The target is peptide deformylase from Nautilia profundicola, an enzyme that removes the formyl group from the start of newly made proteins. The site spans several loops, neighbouring strands and parts of helices, including one near the C-terminus.

Target sequence: MAVLDIVTYPNKVLKQISKPVERFDKDLHKLLDDMYETMIKNNGVGLAAIQVAVPIRALLIDIGDEEGKQSKDTLIEVINPEFLTWDGTQKDTEGCLSVPDYFDEVERYKNVKVKFFDRFGKEHVMEAEGLLSVAFQHETDHLDGHLFVERLDYIKRKKFEKEWKKLLKQKRKK

The starting design is a helical minibinder of 66 residues: SEEKRKRRADARLRFRISMRMILRMFGLLIRKAIEGGNAEDLEEAVRIFMQWVEKATNKYLAVLRE

The predicted pose of the binder on its target:
């Protein structure tokens, strides 16, 4: 299994709109397996294919069991997702493997109902709330070329931009 | 109740993930402040860390006190 390189902000690859998966074949399965190893190695709870430079509508979610332990039993493979319903609001602190060294509070829908396919092309419909709902929304945003920092209010977005400039300046001095 | 148990489990997962992010960020900020030799950056890193921990902790405590 390969641990893949994660694309990070401000790389324009992250702005691509991912294409639907049409073939549920061994190449897709290999990618999903590599993505899982990559996500776990980097201590993530979600990862979209575009974050490893593959612009297809596939993503992983694994928020773990009640004790936070991740396994193949808690892994959700999400391909070609479509939101059917959404309601309510919640706020949670979000971070992203593609925006290292930054996190902030983001407002998301509290409840979502999502239709998606697994690696074999079998259809699933799932109702999600809480952290799982956040994860579905966060990872699906990646498929449309959006990062969580785009959903911050004006003040928080200016804070992010200022802190990011400081990080870039520090990296250049090295 | 089952609803209360689910809320507490969800809050616990959010808290664990938030704390992991906060601790990782603090380590990075501290290393950069020490390498740069700037006392103001070190003080700022500590202040930011304490703000984030307080916010995450209060969120979790609010659910436990329901």

All structures and binding effects here are computed, and none has been measured. Each variant is built on the current lead, which at first is the starting design, and compared with it.

## A9I

Should A9I be kept, cut or treated as neutral? Keep it: predicted binding improves greatly, and this variant becomes the current lead. Ala9, in the binder's first helix, only grazes target Glu66, whereas isoleucine rests against it, probably covering more of that loop. Elsewhere, binder Asp10 and Arg14 gain contacts with target Gly130, and binder Trp52 with target Glu105, while binder Ile17 loosens from target Val45.

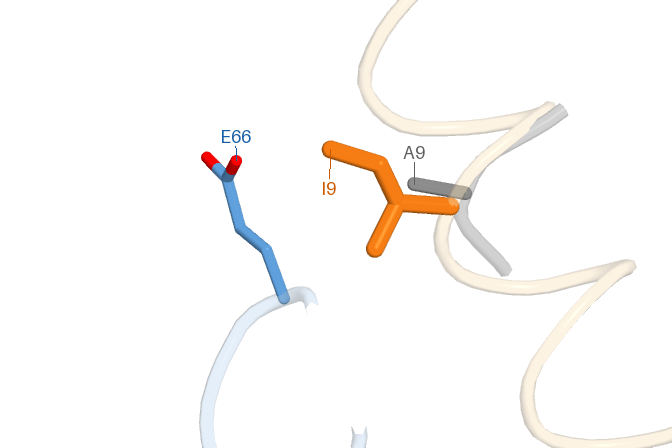
A9I beside target Glu66, with the old side chain in gray, the new one in orange and the target in blue. Dashes in these pictures mark polar contacts in a single prediction; the text counts only contacts that most of the models share.

## I17L+K32M

Does I17L+K32M outperform the current lead? No, predicted binding is on par, so neither mutation is carried forward. Binder Leu17 keeps the contact with target Leu131 and adds Val45. Binder Met32 removes a positive charge near target Lys166 and meets Gln170. These look like gains, but binder Trp52 loses target Glu105, which may offset them.

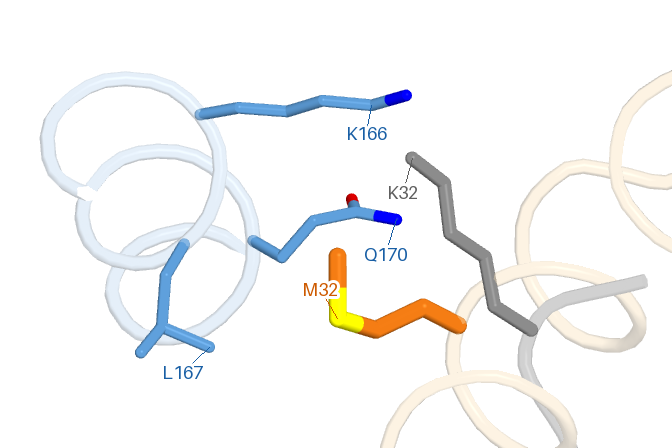
K32M with target Lys166, Leu167 and Gln170.

## F26Y

What does F26Y do to binding? It improves predicted binding and joins the current lead. Binder Phe26 has no stable target contact, while tyrosine lies against target Phe103. Binder Ser18 and Trp52 also gain contacts with target Thr93, suggesting that the surrounding interface settles more closely.

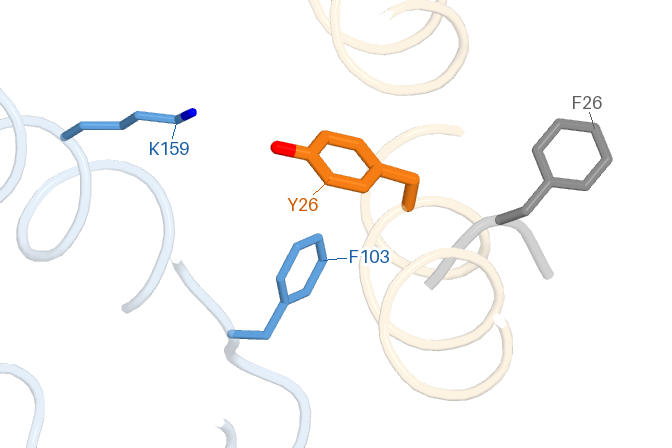
F26Y with target Phe103 and Lys159.

## I17L+K32L

Is I17L+K32L one to keep, one to cut, or neither? It is one to keep: modelled binding improves, and both mutations enter the current lead. Binder Leu17 nestles against target Val45 and Leu131, which isoleucine only brushes in this background. Binder Leu32 touches target Lys166 as lysine did, but without a like charge. Either change could help, and this variant cannot separate them.

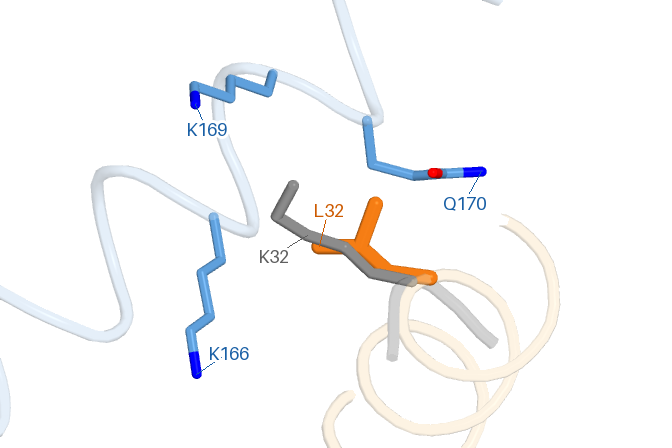
K32L with target Lys166, Lys169 and Gln170.

## R14Y

Is it fair to say that R14Y beats the current lead? No, it is predicted to bind far more weakly and is dropped. Binder Arg14 makes a hydrogen bond to target Gln90 and a salt bridge to Asp92. Tyrosine still touches target Asp92 and Leu131 and reaches Val134, but apparently that cannot replace the lost polar bonds.

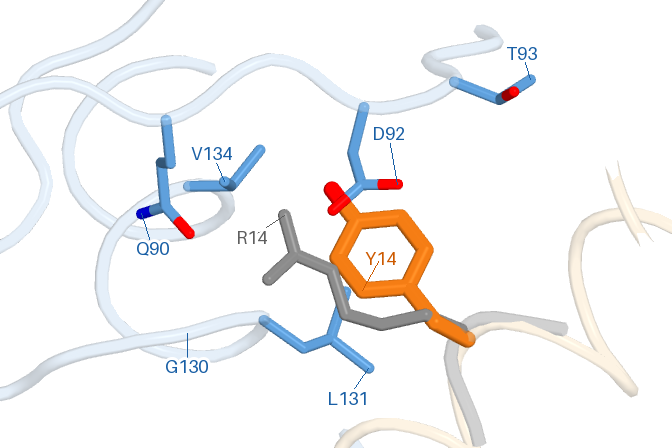
R14Y among target Gln90, Asp92, Gly130, Leu131 and Val134.

## M25E

How does binding respond to M25E? Computed binding is severely impaired, so methionine stays. Binder Met25 lies across target Asp101, Tyr102, Phe103 and Glu163. Glutamate loses target Tyr102 and brings a negative charge close to Glu163. Repulsion is a likely cause, and binder Leu28 and Leu29 also lose contacts with the target's C-terminal helix.

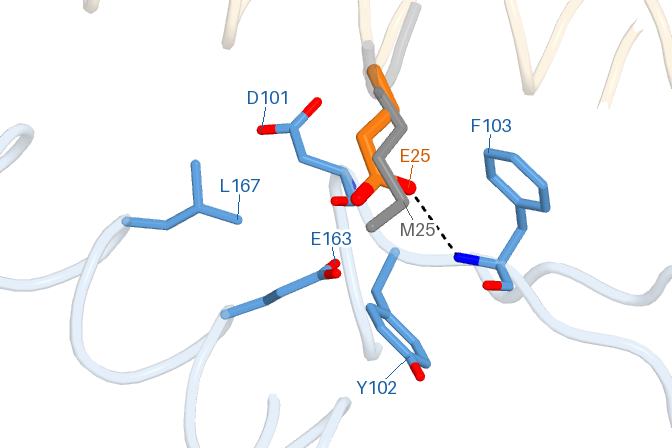
M25E with target Asp101, Tyr102, Phe103 and Glu163.

## R24G

What is the call on R24G: keep, cut or indifferent? Indifferent: predicted binding is flat, and the current lead stands. Binder Arg24 forms a salt bridge with target Asp101, while glycine makes no lasting contact. The bridge may be worth little overall, as is common where water competes for the charges.

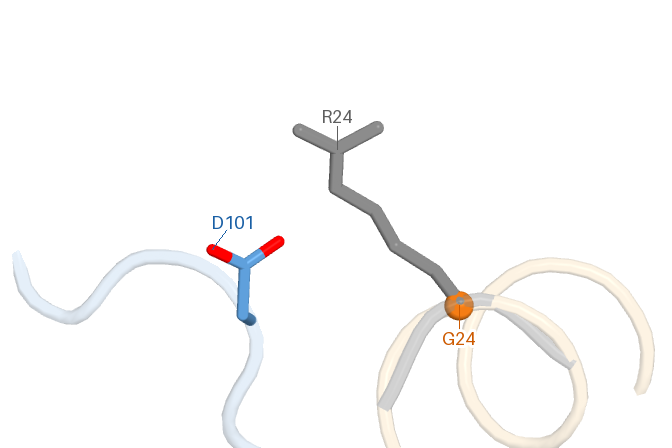
R24G beside target Asp101.

## L29N

Does L29N bind better than the current lead? No, it underperforms in the prediction and is set aside. Binder Leu29 leans on target Lys166 and Leu167. Asparagine exchanges these contacts for a hydrogen bond to target Glu163, which seems a poor trade for nonpolar packing along the helix.

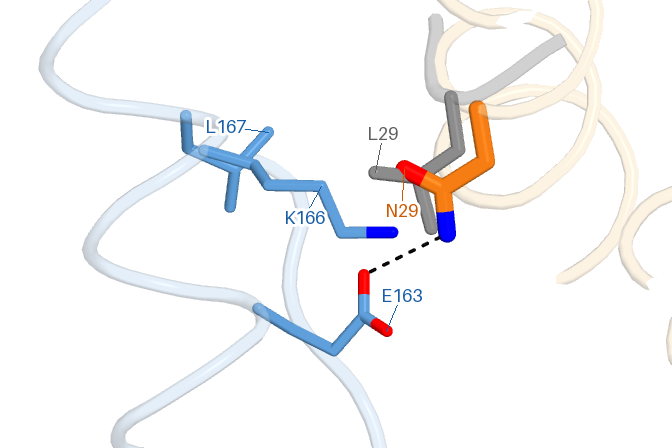
L29N with target Glu163, Lys166 and Leu167.

## I22L

How would you describe the effect of I22L? Modelled binding is impaired, so isoleucine remains. Both side chains touch target Phe103, and the only contact lost is a distant salt bridge from binder Arg12 to target Glu67. The local contacts do not explain the result.

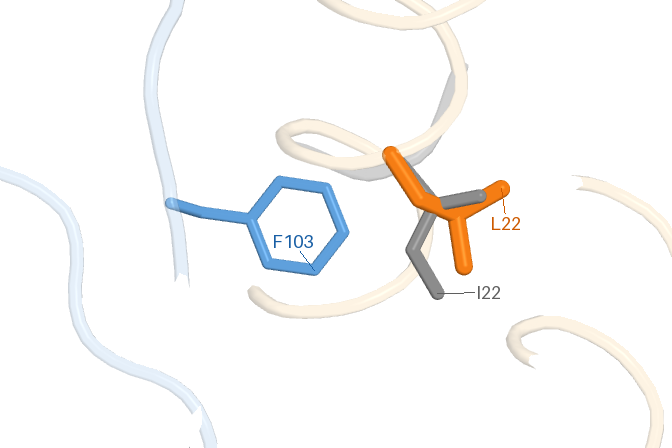
I22L beside target Phe103.

## I9K+R12D

Would you keep I9K+R12D, cut it or call it even? Cut it: predicted binding worsens sharply. Binder Lys9 adds a salt bridge to target Glu66. Binder Asp12, however, gives up arginine's hydrogen bond to the target Glu66 backbone and its salt bridge with Glu67. An acid facing this acidic loop is a plausible cause, though neither mutation is tested alone.

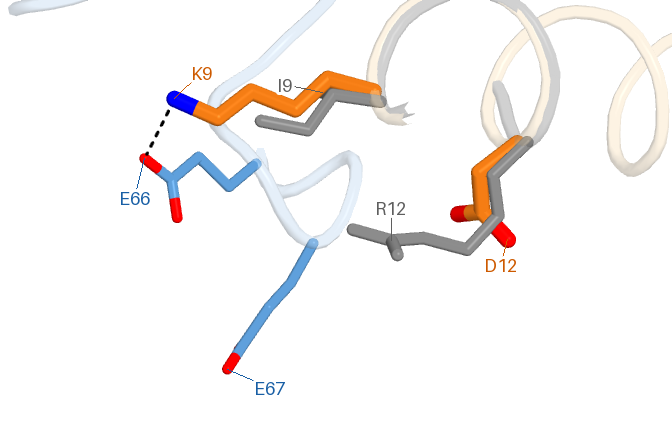
I9K+R12D with target Glu66 and Glu67.

## M25R

Is M25R an advance on the current lead? No, computed binding is about the same, and methionine is retained. Like binder Met25, arginine lies along target Asp101, Tyr102 and Phe103, and it adds a hydrogen bond to the Asp101 backbone and a salt bridge to Glu163. Binder Leu29 and Leu32 both lose target Lys166, perhaps cancelling the benefit.

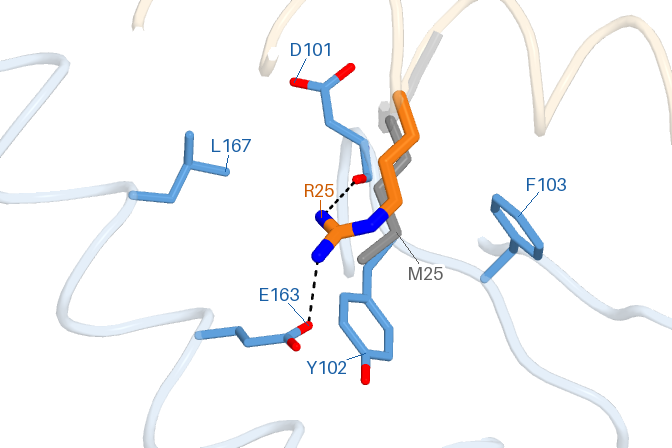
M25R with target Asp101, Tyr102, Phe103 and Glu163.

## Y26I

What happens to binding with Y26I? It is predicted to weaken greatly, and the mutation is discarded. Isoleucine fails to hold binder Tyr26's contact with target Phe103. Binder Ser18 also loses target Thr93, and binder Met25 loses target Tyr102. Both contacts arrived with tyrosine, suggesting that it supports its neighbours.

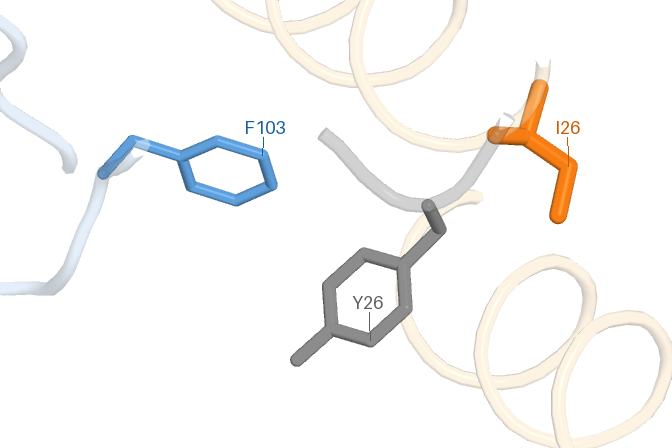
Y26I beside target Phe103.

## L32D

Is L32D worth keeping, best cut, or immaterial? It is immaterial: modelled binding stays level, so the current lead keeps leucine. Aspartate preserves binder Leu32's contact with target Lys166 and adds a salt bridge to Lys169 and a hydrogen bond to Gln170. These bonds may only repay the cost of stripping water from the charge.

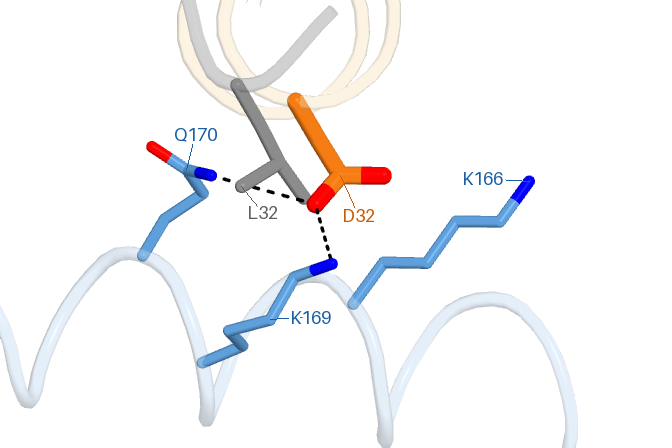
L32D with target Lys166, Lys169 and Gln170.

## L29D

Can L29D be said to outperform the current lead? No, its predicted binding falls far short, and it is dropped. Aspartate loses binder Leu29's contacts with target Lys166 and Leu167 and sits near the acidic Glu163. Repulsion added to lost packing would explain why it fares worse than asparagine.

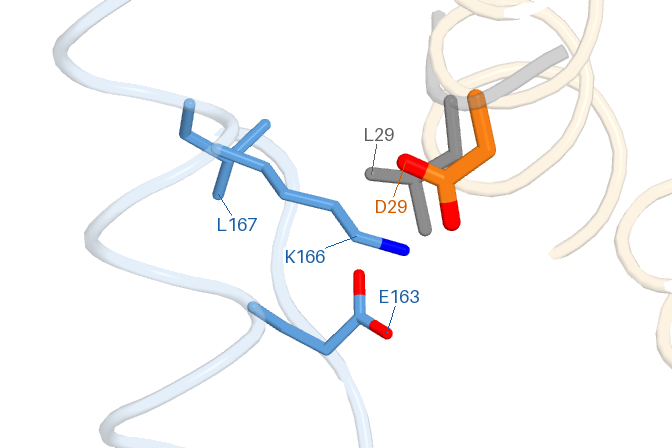
L29D with target Glu163, Lys166 and Leu167.

## R12Y

Where does R12Y leave binding? Much weaker, by the prediction, so arginine stays. Tyrosine rests against target Glu67 but makes neither binder Arg12's salt bridge to it nor the hydrogen bond to the target Glu66 backbone. This single mutation supports the idea that the loop favors a positive hydrogen-bond donor here.

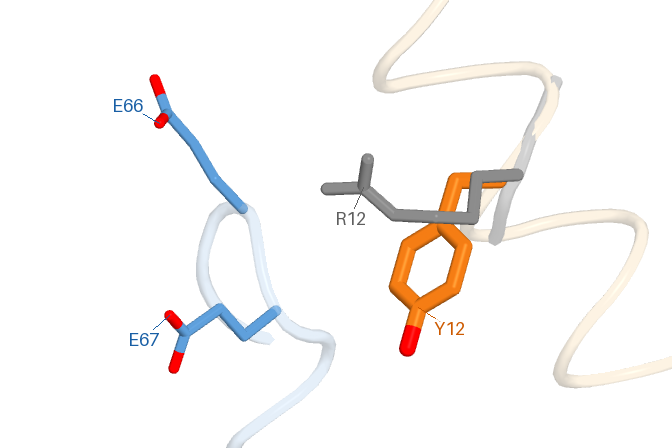
R12Y with target Glu66 and Glu67.

## L17M+L29Y

Should L17M+L29Y stay, go, or count as a tie? It should go, as computed binding worsens. Binder Met17 touches target Val45 and Leu131, as leucine does. Binder Tyr29 keeps target Leu167 and hydrogen-bonds to Glu163, but loses Lys166. That trade recalls L29N, although either mutation could be responsible.

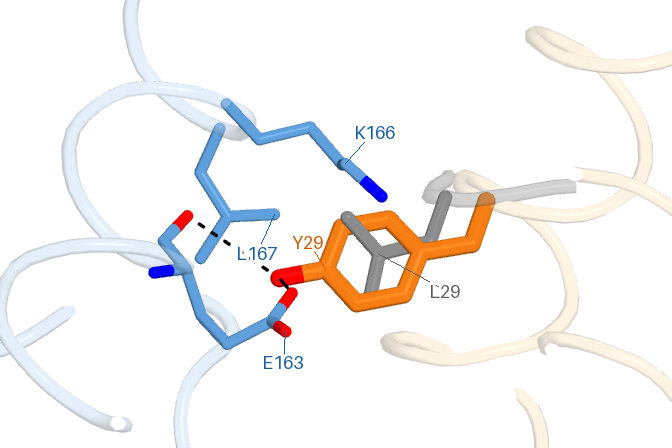
L29Y with target Glu163, Lys166 and Leu167.

## R24H

Does R24H surpass the current lead? No, it is expected to bind less well and is not adopted. Histidine replaces binder Arg24's salt bridge to target Asp101 with a hydrogen bond. Since glycine is tolerated here, the missing bridge alone is an unlikely cause. Binder Leu29 and Leu32 lose target Lys166, which may contribute, though M25R shares that loss without a net penalty.

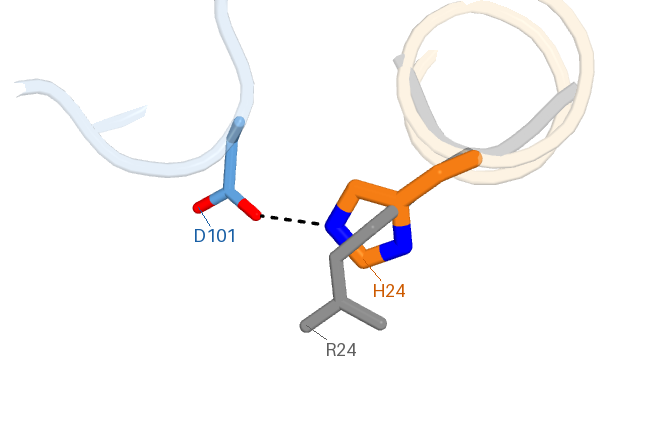
R24H beside target Asp101.

## What the target wants

The best design overall is A9I+I17L+F26Y+K32L, with a confidently modelled interface and far better predicted binding than the start.

Its sequence: SEEKRKRRIDARLRFRLSMRMILRMYGLLIRLAIEGGNAEDLEEAVRIFMQWVEKATNKYLAVLRE

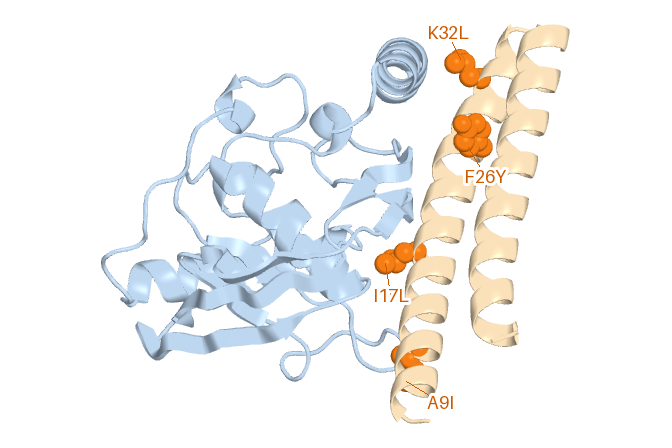
The final complex, with the target in pale blue, the binder in pale orange and the side chains that differ from the start as orange spheres.

The predictions favor a first helix with polar anchors near its start and close packing further along. Binder Arg12 holds target Glu66 and Glu67, and binder Arg14 holds target Gln90 and Asp92; tyrosine replaces neither. Beside them, binder position 9 does much better with isoleucine than alanine.

In the middle, binder Leu17 covers target Val45 and Leu131, while binder Met21, Ile22, Met25, Tyr26 and Trp52 gather around target Phe103. The preferred binder residues are isoleucine over leucine at 22, a long, non-acidic side chain at 25, tyrosine at 26 and nonpolar leucine at 29. From the second helix, binder Lys55 and Lys59 add salt bridges to target Glu105 and Asp92, although no variant tests them.

Binder positions 24 and 32 allow more freedom: 24 accepts glycine, though not histidine, and 32 takes aspartate as readily as leucine. The predictions argue against acids at binder positions 25 and 29, near target Glu163, and against giving up the packing of binder Leu29 for a hydrogen bond.